Scientist: The target is the halobacterial output domain-containing protein from Halogeometricum.

Target sequence: MSNDTTTADSNAVPTNEPPRERLLHEIVSRVAEANDCGVFDLRPVSEVVDPEALEALLIASNTTMTVTFAYEGGLVRVSEAGVEFEFELD

Starting nanobody binder, numbered sequentially: QVKLEESGGGLVQAGGSLRLSCAASGRDIEYWLMGWFRQTPGKERELVAAIFGDGSSTHYADSVKGRFTISRDNAKSTVYLQMNSLKPEDTAVYYCAARPIDGYSIYWGPGTQVTVSS

Predicted structure:
């Protein structure tokens, strides 16, 4: 289970999906896959981080950004390269 | 209020195919998290497939990978489940589910019966 939603589809392919929604979907999808849990069972990302703030830092910024936050038993790292999830063991 | 209605269920022989549809009305569900669940008597509903946003991310139960394909048409507010190589163990009531990505409420359809005879 290496990657994850690929960044190849981010803004090179025409899409009408709002960037904030796309970002949230990528986070939830990656975390659900890593946790091997029902995707409908995850808490909304907005309970742990402001989605507008994420959009401002990651999508609307003119510089490279990486944001890391705790979510669903681990750490989510989001950047232009994609979404990574790592369990917090020990 | 969102109303979901499934269609396309029925009786099919093992090895056959069916295509389920789920039409949404009442609210625009464009880019919602959508999915299909199934339930046999005496068991809890289980997730079969889920699709995110514009359709670029999908998840499948291990038991259906390679046989089922979930897709969506946001312009028609409709989600599909193409079920190929059907097996008797796929017999169940199939339910459409919808949830905004940043919300708690899951909306359910009334379900459609799929029966696979051997």

Colleague: All structures and binding outcomes here are computed predictions, not laboratory measurements.

Scientist: Estimate how mutating the binder's leucine 33 to isoleucine and arginine 99 to isoleucine affects binding.

Colleague: It is predicted to impair binding greatly, leaving no reliable pose. In the parent sequence, Leu33 in CDR1 touches the target's Val39 and Phe40. Arg99 in CDR3 lies against Phe40 and hydrogen-bonds to the backbone of the target's Phe40 and Leu42, which an isoleucine side chain cannot do.

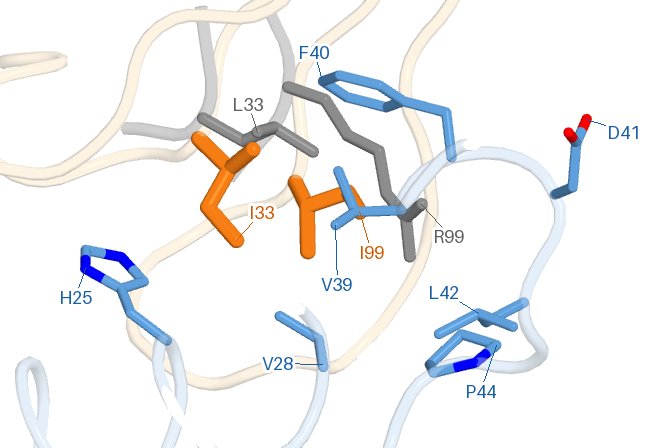
Arginine 99 to isoleucine and leucine 33 to isoleucine near the target's Val39, Phe40 and Leu42, with old side chains gray, new ones orange and target residues blue. The close-ups each come from a single predicted structure, whose polar contacts are dashed; the text counts only contacts that most of the models share.

Scientist: With serine 57 to isoleucine and serine 105 to arginine, does the binder become less sticky?

Colleague: No, it is predicted to become stickier, and this variant becomes the parent sequence. Ser57 in CDR2 only grazes the target's Ser29, whereas the larger, nonpolar isoleucine rests against His25 and Glu26 on that helix. Position 105 makes no lasting contact either way, so the added packing is the likelier cause, though it isn't isolated.

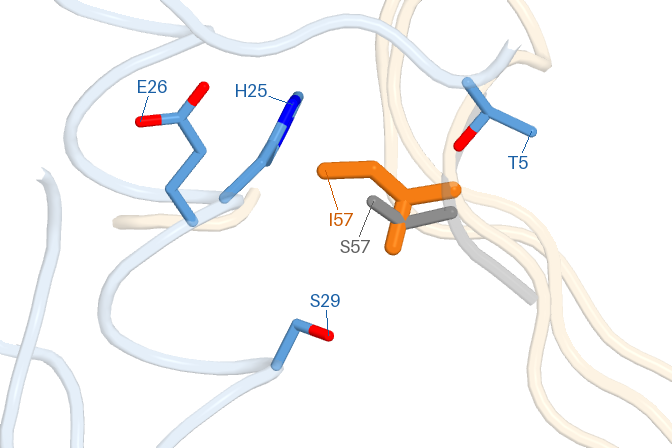
Serine 57 to isoleucine beside the target's His25, Glu26 and Ser29.

Scientist: If we mutate arginine 99 to asparagine and isoleucine 106 to tryptophan, does binding suffer?

Colleague: Yes, predicted binding suffers badly, and no convincing complex forms. Both original residues touch the target's Phe40. Asparagine may be too short to reach arginine's backbone partners, and tryptophan may crowd the ring.

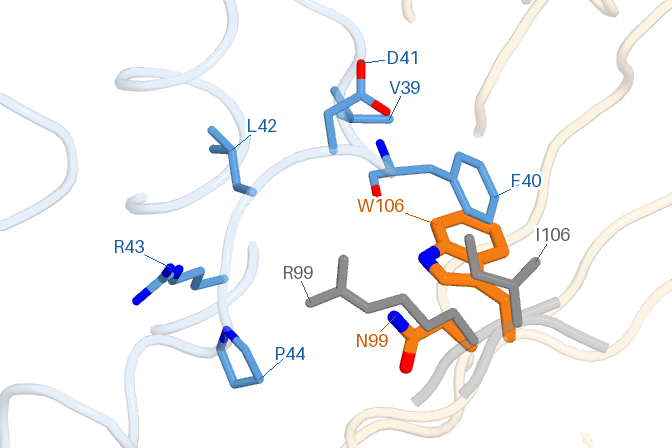
Arginine 99 to asparagine and isoleucine 106 to tryptophan, laid onto the parent's pose near the target's Phe40 and Leu42.

Scientist: Is the variant with phenylalanine 52 to threonine and aspartate 54 to alanine a weaker or stronger partner?

Colleague: Much weaker, the model suggests. Phe52 in CDR2 spans the target's His25, Val28, Ser29 and Val39, while the small threonine reaches only His25. Alanine gives up Asp54's salt bridge to the target's Arg22 and its hydrogen bonds with Thr15 and Glu17. The binder's Asp102 gains a salt bridge to the target's Arg20, evidently too little to compensate.

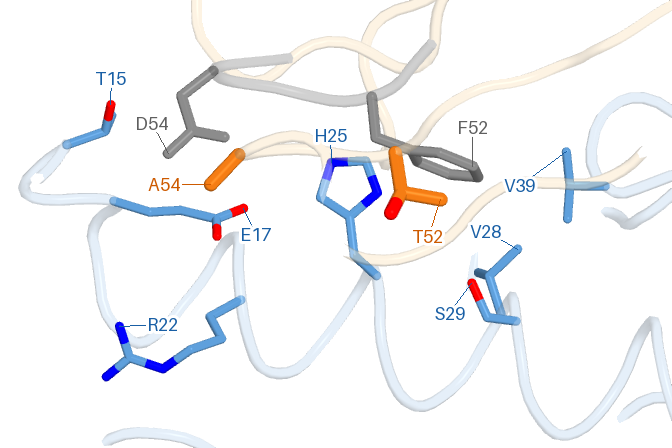
Phenylalanine 52 to threonine and aspartate 54 to alanine, with the target's Thr15, Glu17, Arg22, His25 and Val39.

Scientist: Could alanine 50 to serine and phenylalanine 52 to tyrosine boost affinity?

Colleague: No, predicted affinity falls sharply. Ser50 sits closer against the target's Phe40 than alanine does, but Tyr52 loses the target's Val28 and Val39, and the binder's Leu47 leaves Phe40. The added hydroxyls may fit poorly in this nonpolar patch.

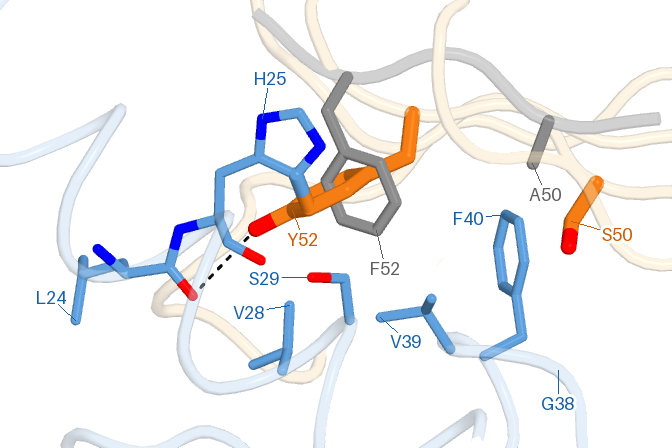
Phenylalanine 52 to tyrosine and alanine 50 to serine among the target's His25, Val28, Val39 and Phe40.

Scientist: What is your estimate for arginine 99 to valine with aspartate 102 to serine?

Colleague: Binding is expected to be severely impaired, with no dependable pose. Valine cannot supply Arg99's hydrogen bonds, and serine shortens the CDR3 side chain that bonds to the target's Ser46. Either could contribute.

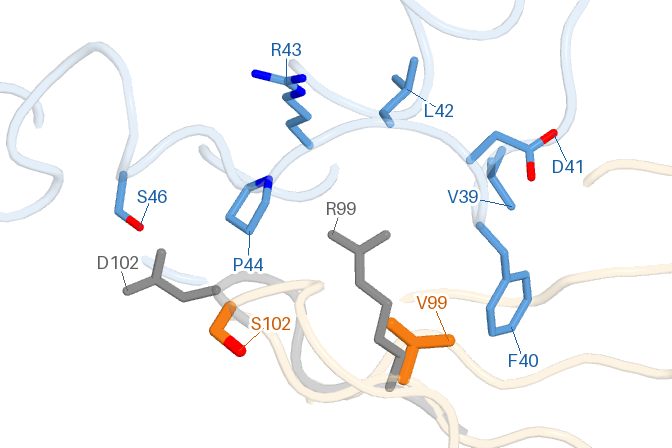
Arginine 99 to valine and aspartate 102 to serine, laid onto the parent's pose near the target's Phe40, Leu42 and Ser46.

Scientist: Do leucine 33 to methionine and phenylalanine 52 to leucine make the binder less sticky?

Colleague: No, stickier by prediction, and both mutations join the parent sequence. Met33 keeps the contacts with the target's Val39 and Phe40. Leu52 holds His25 and Val39 but gives up Val28 and Ser29, and the binder's Arg99 loses its hydrogen bond to Phe40. The contacts don't explain the gain, though these flexible, nonpolar side chains may fit together better.

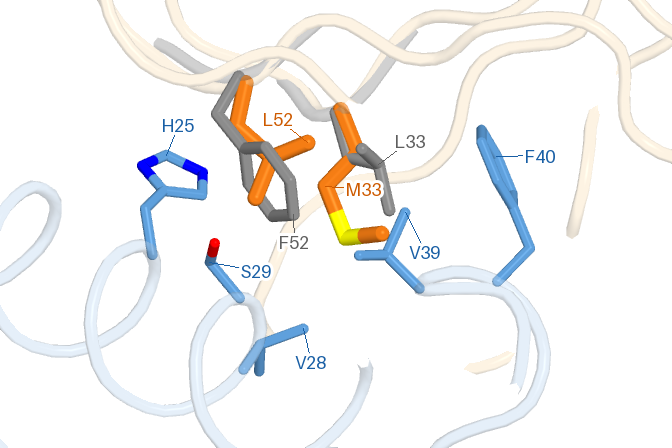
Phenylalanine 52 to leucine and leucine 33 to methionine by the target's His25, Val39 and Phe40.

Scientist: Would binding suffer from arginine 99 to leucine and tyrosine 104 to phenylalanine?

Colleague: Yes, heavily in the model, which finds no trustworthy pose. Both mutations remove hydrogen-bonding groups from CDR3: Arg99's bonds to the backbone of the target's Leu42, and Tyr104's hydroxyl to the target's Glu47.

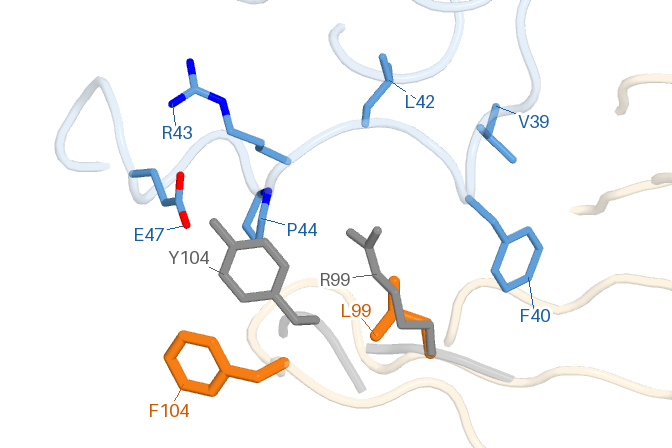
Tyrosine 104 to phenylalanine and arginine 99 to leucine, laid onto the parent's pose near the target's Phe40, Leu42, Pro44 and Glu47.

Scientist: Do proline 100 to glycine and glycine 103 to aspartate give a weaker or stronger partner?

Colleague: A stronger one, as predicted, so this is the new parent sequence. Position 100 makes no lasting contact, and 103 merely brushes the target's Pro44, before and after. The binder's Arg99 regains its hydrogen bond to the target's Phe40, although Asp54 and Ile101 lose some packing. Perhaps the altered backbone flexibility lets CDR3 settle better.

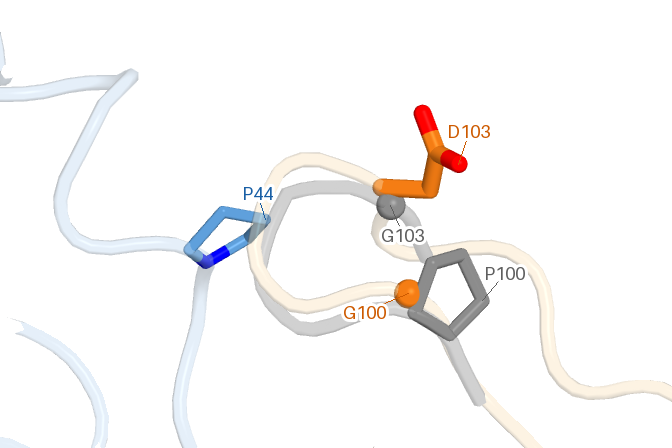
Glycine 103 to aspartate and proline 100 to glycine, with the target's Pro44.

Scientist: Could tyrosine 31 to glutamate and isoleucine 57 to valine raise affinity?

Colleague: No, computed affinity drops steeply. Tyr31 in CDR1 lies along the target's Asn16, Glu17 and Pro18, and its backbone hydrogen-bonds to His25. Glutamate loses all this and just skims the target's Glu21, a like charge. The shorter Val57 no longer reaches the target's His25 and Glu26.

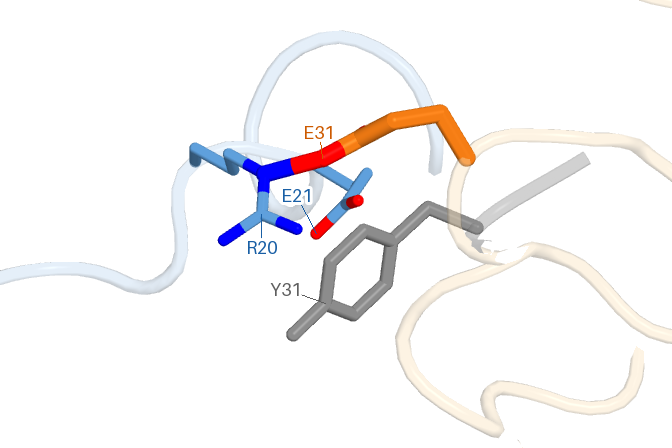
Tyrosine 31 to glutamate near the target's Arg20 and Glu21, with the old binder laid onto the new pose.

Scientist: Estimate the effect of tyrosine 104 to leucine and isoleucine 106 to leucine.

Colleague: Predicted binding is roughly maintained, and the parent sequence stays. Leu104 keeps the target's Pro44 but loses Glu47, to which Tyr104 no longer hydrogen-bonds in this parent anyway. Leu106 still touches the target's Phe40. Nonpolar packing seems sufficient at both positions.

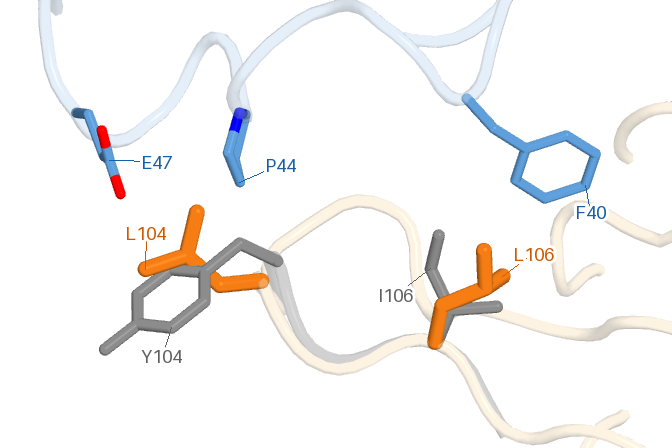
Tyrosine 104 to leucine and isoleucine 106 to leucine beside the target's Phe40, Pro44 and Glu47.

Scientist: With isoleucine 57 to lysine and isoleucine 101 to methionine, is the binder less sticky?

Colleague: Yes, far less in the prediction, and the pose becomes uncertain. Ile57 rests on the target's His25 and Glu26, and Ile101 on Leu24 and His25. Longer, floppier side chains may grip this helix poorly, even though lysine could in principle pair with Glu26.

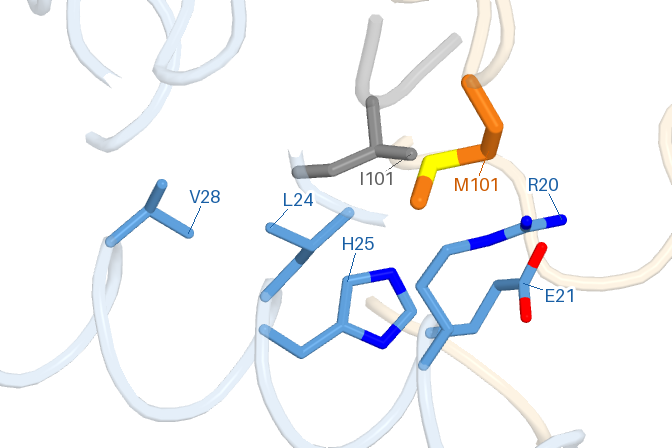
Isoleucine 101 to methionine near the target's Leu24, His25 and Val28.

Scientist: If we make tyrosine 31 to leucine and glycine 53 to alanine, does binding suffer?

Colleague: Yes, the predicted loss is large. Leu31 touches the target's Glu21 instead of the loop from Asn16 to Pro18, suggesting that a nonpolar side chain alone cannot replace the ring. Ala53 presses on the target's His25, which glycine hardly meets, while the binder's Ile57 loses that contact, perhaps displaced by the added methyl.

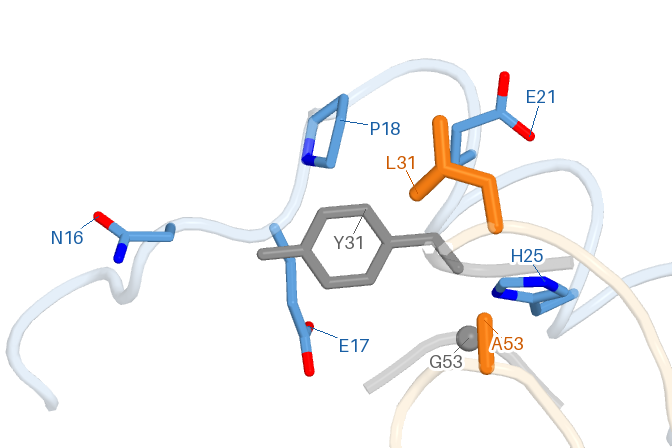
Tyrosine 31 to leucine and glycine 53 to alanine, with the target's Asn16, Glu17, Pro18, Glu21 and His25.

Scientist: Is the variant with leucine 52 to glutamine and glycine 53 to asparagine weaker or stronger?

Colleague: Far weaker, by the model, with no credible pose. Glutamine puts a polar amide where leucine meets the target's His25 and Val39, and asparagine adds bulk near Glu17 and His25, where there may be little room.

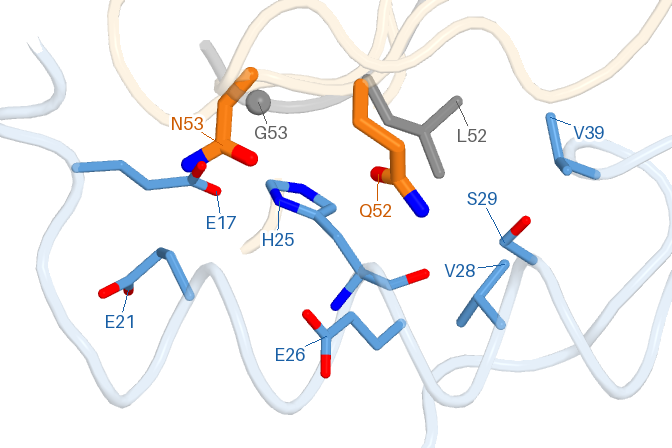
Leucine 52 to glutamine and glycine 53 to asparagine, laid onto the parent's pose near the target's Glu17, His25 and Val39.

Scientist: Could leucine 52 to histidine and arginine 99 to histidine boost affinity?

Colleague: No, expected affinity plunges and no clear pose emerges. Histidine is more polar than leucine beside the target's Val39, and probably too short to reproduce Arg99's bonds to the target's backbone.

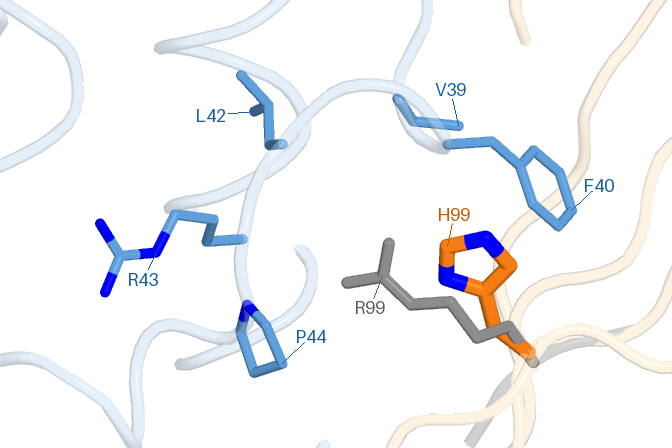
Arginine 99 to histidine, laid onto the parent's pose near the target's Phe40 and Leu42.

Scientist: How do you estimate glycine 35 to arginine and alanine 98 to arginine affect binding?

Colleague: They are predicted to impair it greatly, again without a reliable pose. Both small residues lightly touch the target's Phe40, so long, charged replacements probably crowd its pocket or disturb the nanobody's fold.

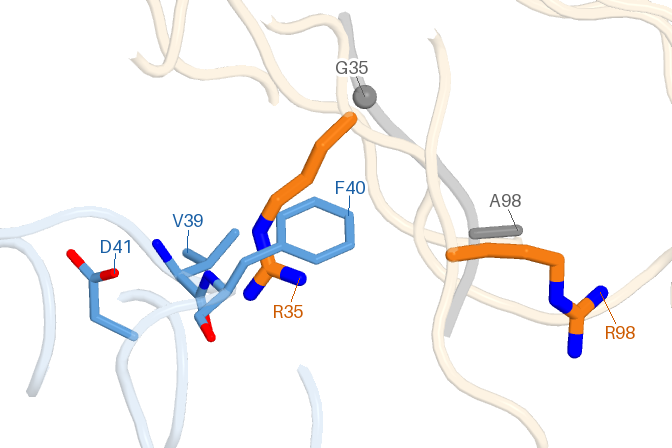
Glycine 35 to arginine and alanine 98 to arginine, laid onto the parent's pose near the target's Val39, Phe40 and Asp41.

Scientist: Which design comes out best overall?

Colleague: The parent sequence carrying Met33, Leu52, Ile57, Gly100, Asp103 and Arg105. Its modelled interface is confident, and it is predicted to bind far better than the start.

Its sequence is: QVKLEESGGGLVQAGGSLRLSCAASGRDIEYWMMGWFRQTPGKERELVAAILGDGSITHYADSVKGRFTISRDNAKSTVYLQMNSLKPEDTAVYYCAARGIDDYRIYWGPGTQVTVSS

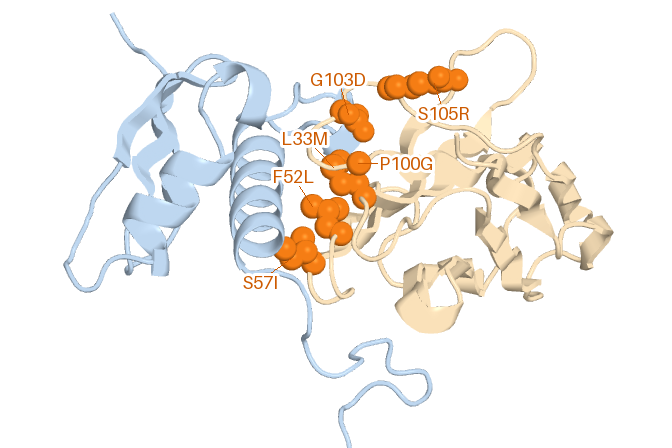
The final complex, with the target pale blue, the binder pale orange and side chains differing from the start as orange spheres.

Scientist: What does this target want from a binder?

Colleague: The predictions favor enclosing the target's Phe40 with the binder's Met33, Phe37, Leu47, Ala97 and isoleucine or leucine at 106, while Arg99 bonds to the neighboring target backbone. They favor nonpolar Leu52, Ile57 and Ile101 around the target's His25, with His59 bonding to Ser29. At the edges, they favor Tyr31 along the target's Pro18 loop, tyrosine or leucine at 104 against Pro44, and Asp54 and Asp102 paired with the target's Arg22 and Arg20.

They disfavor replacing the binder's Arg99 or Tyr31, polar side chains at 52, and added bulk at 35, 53 or 98. Since the mutations all come in pairs, each single-position preference remains an inference.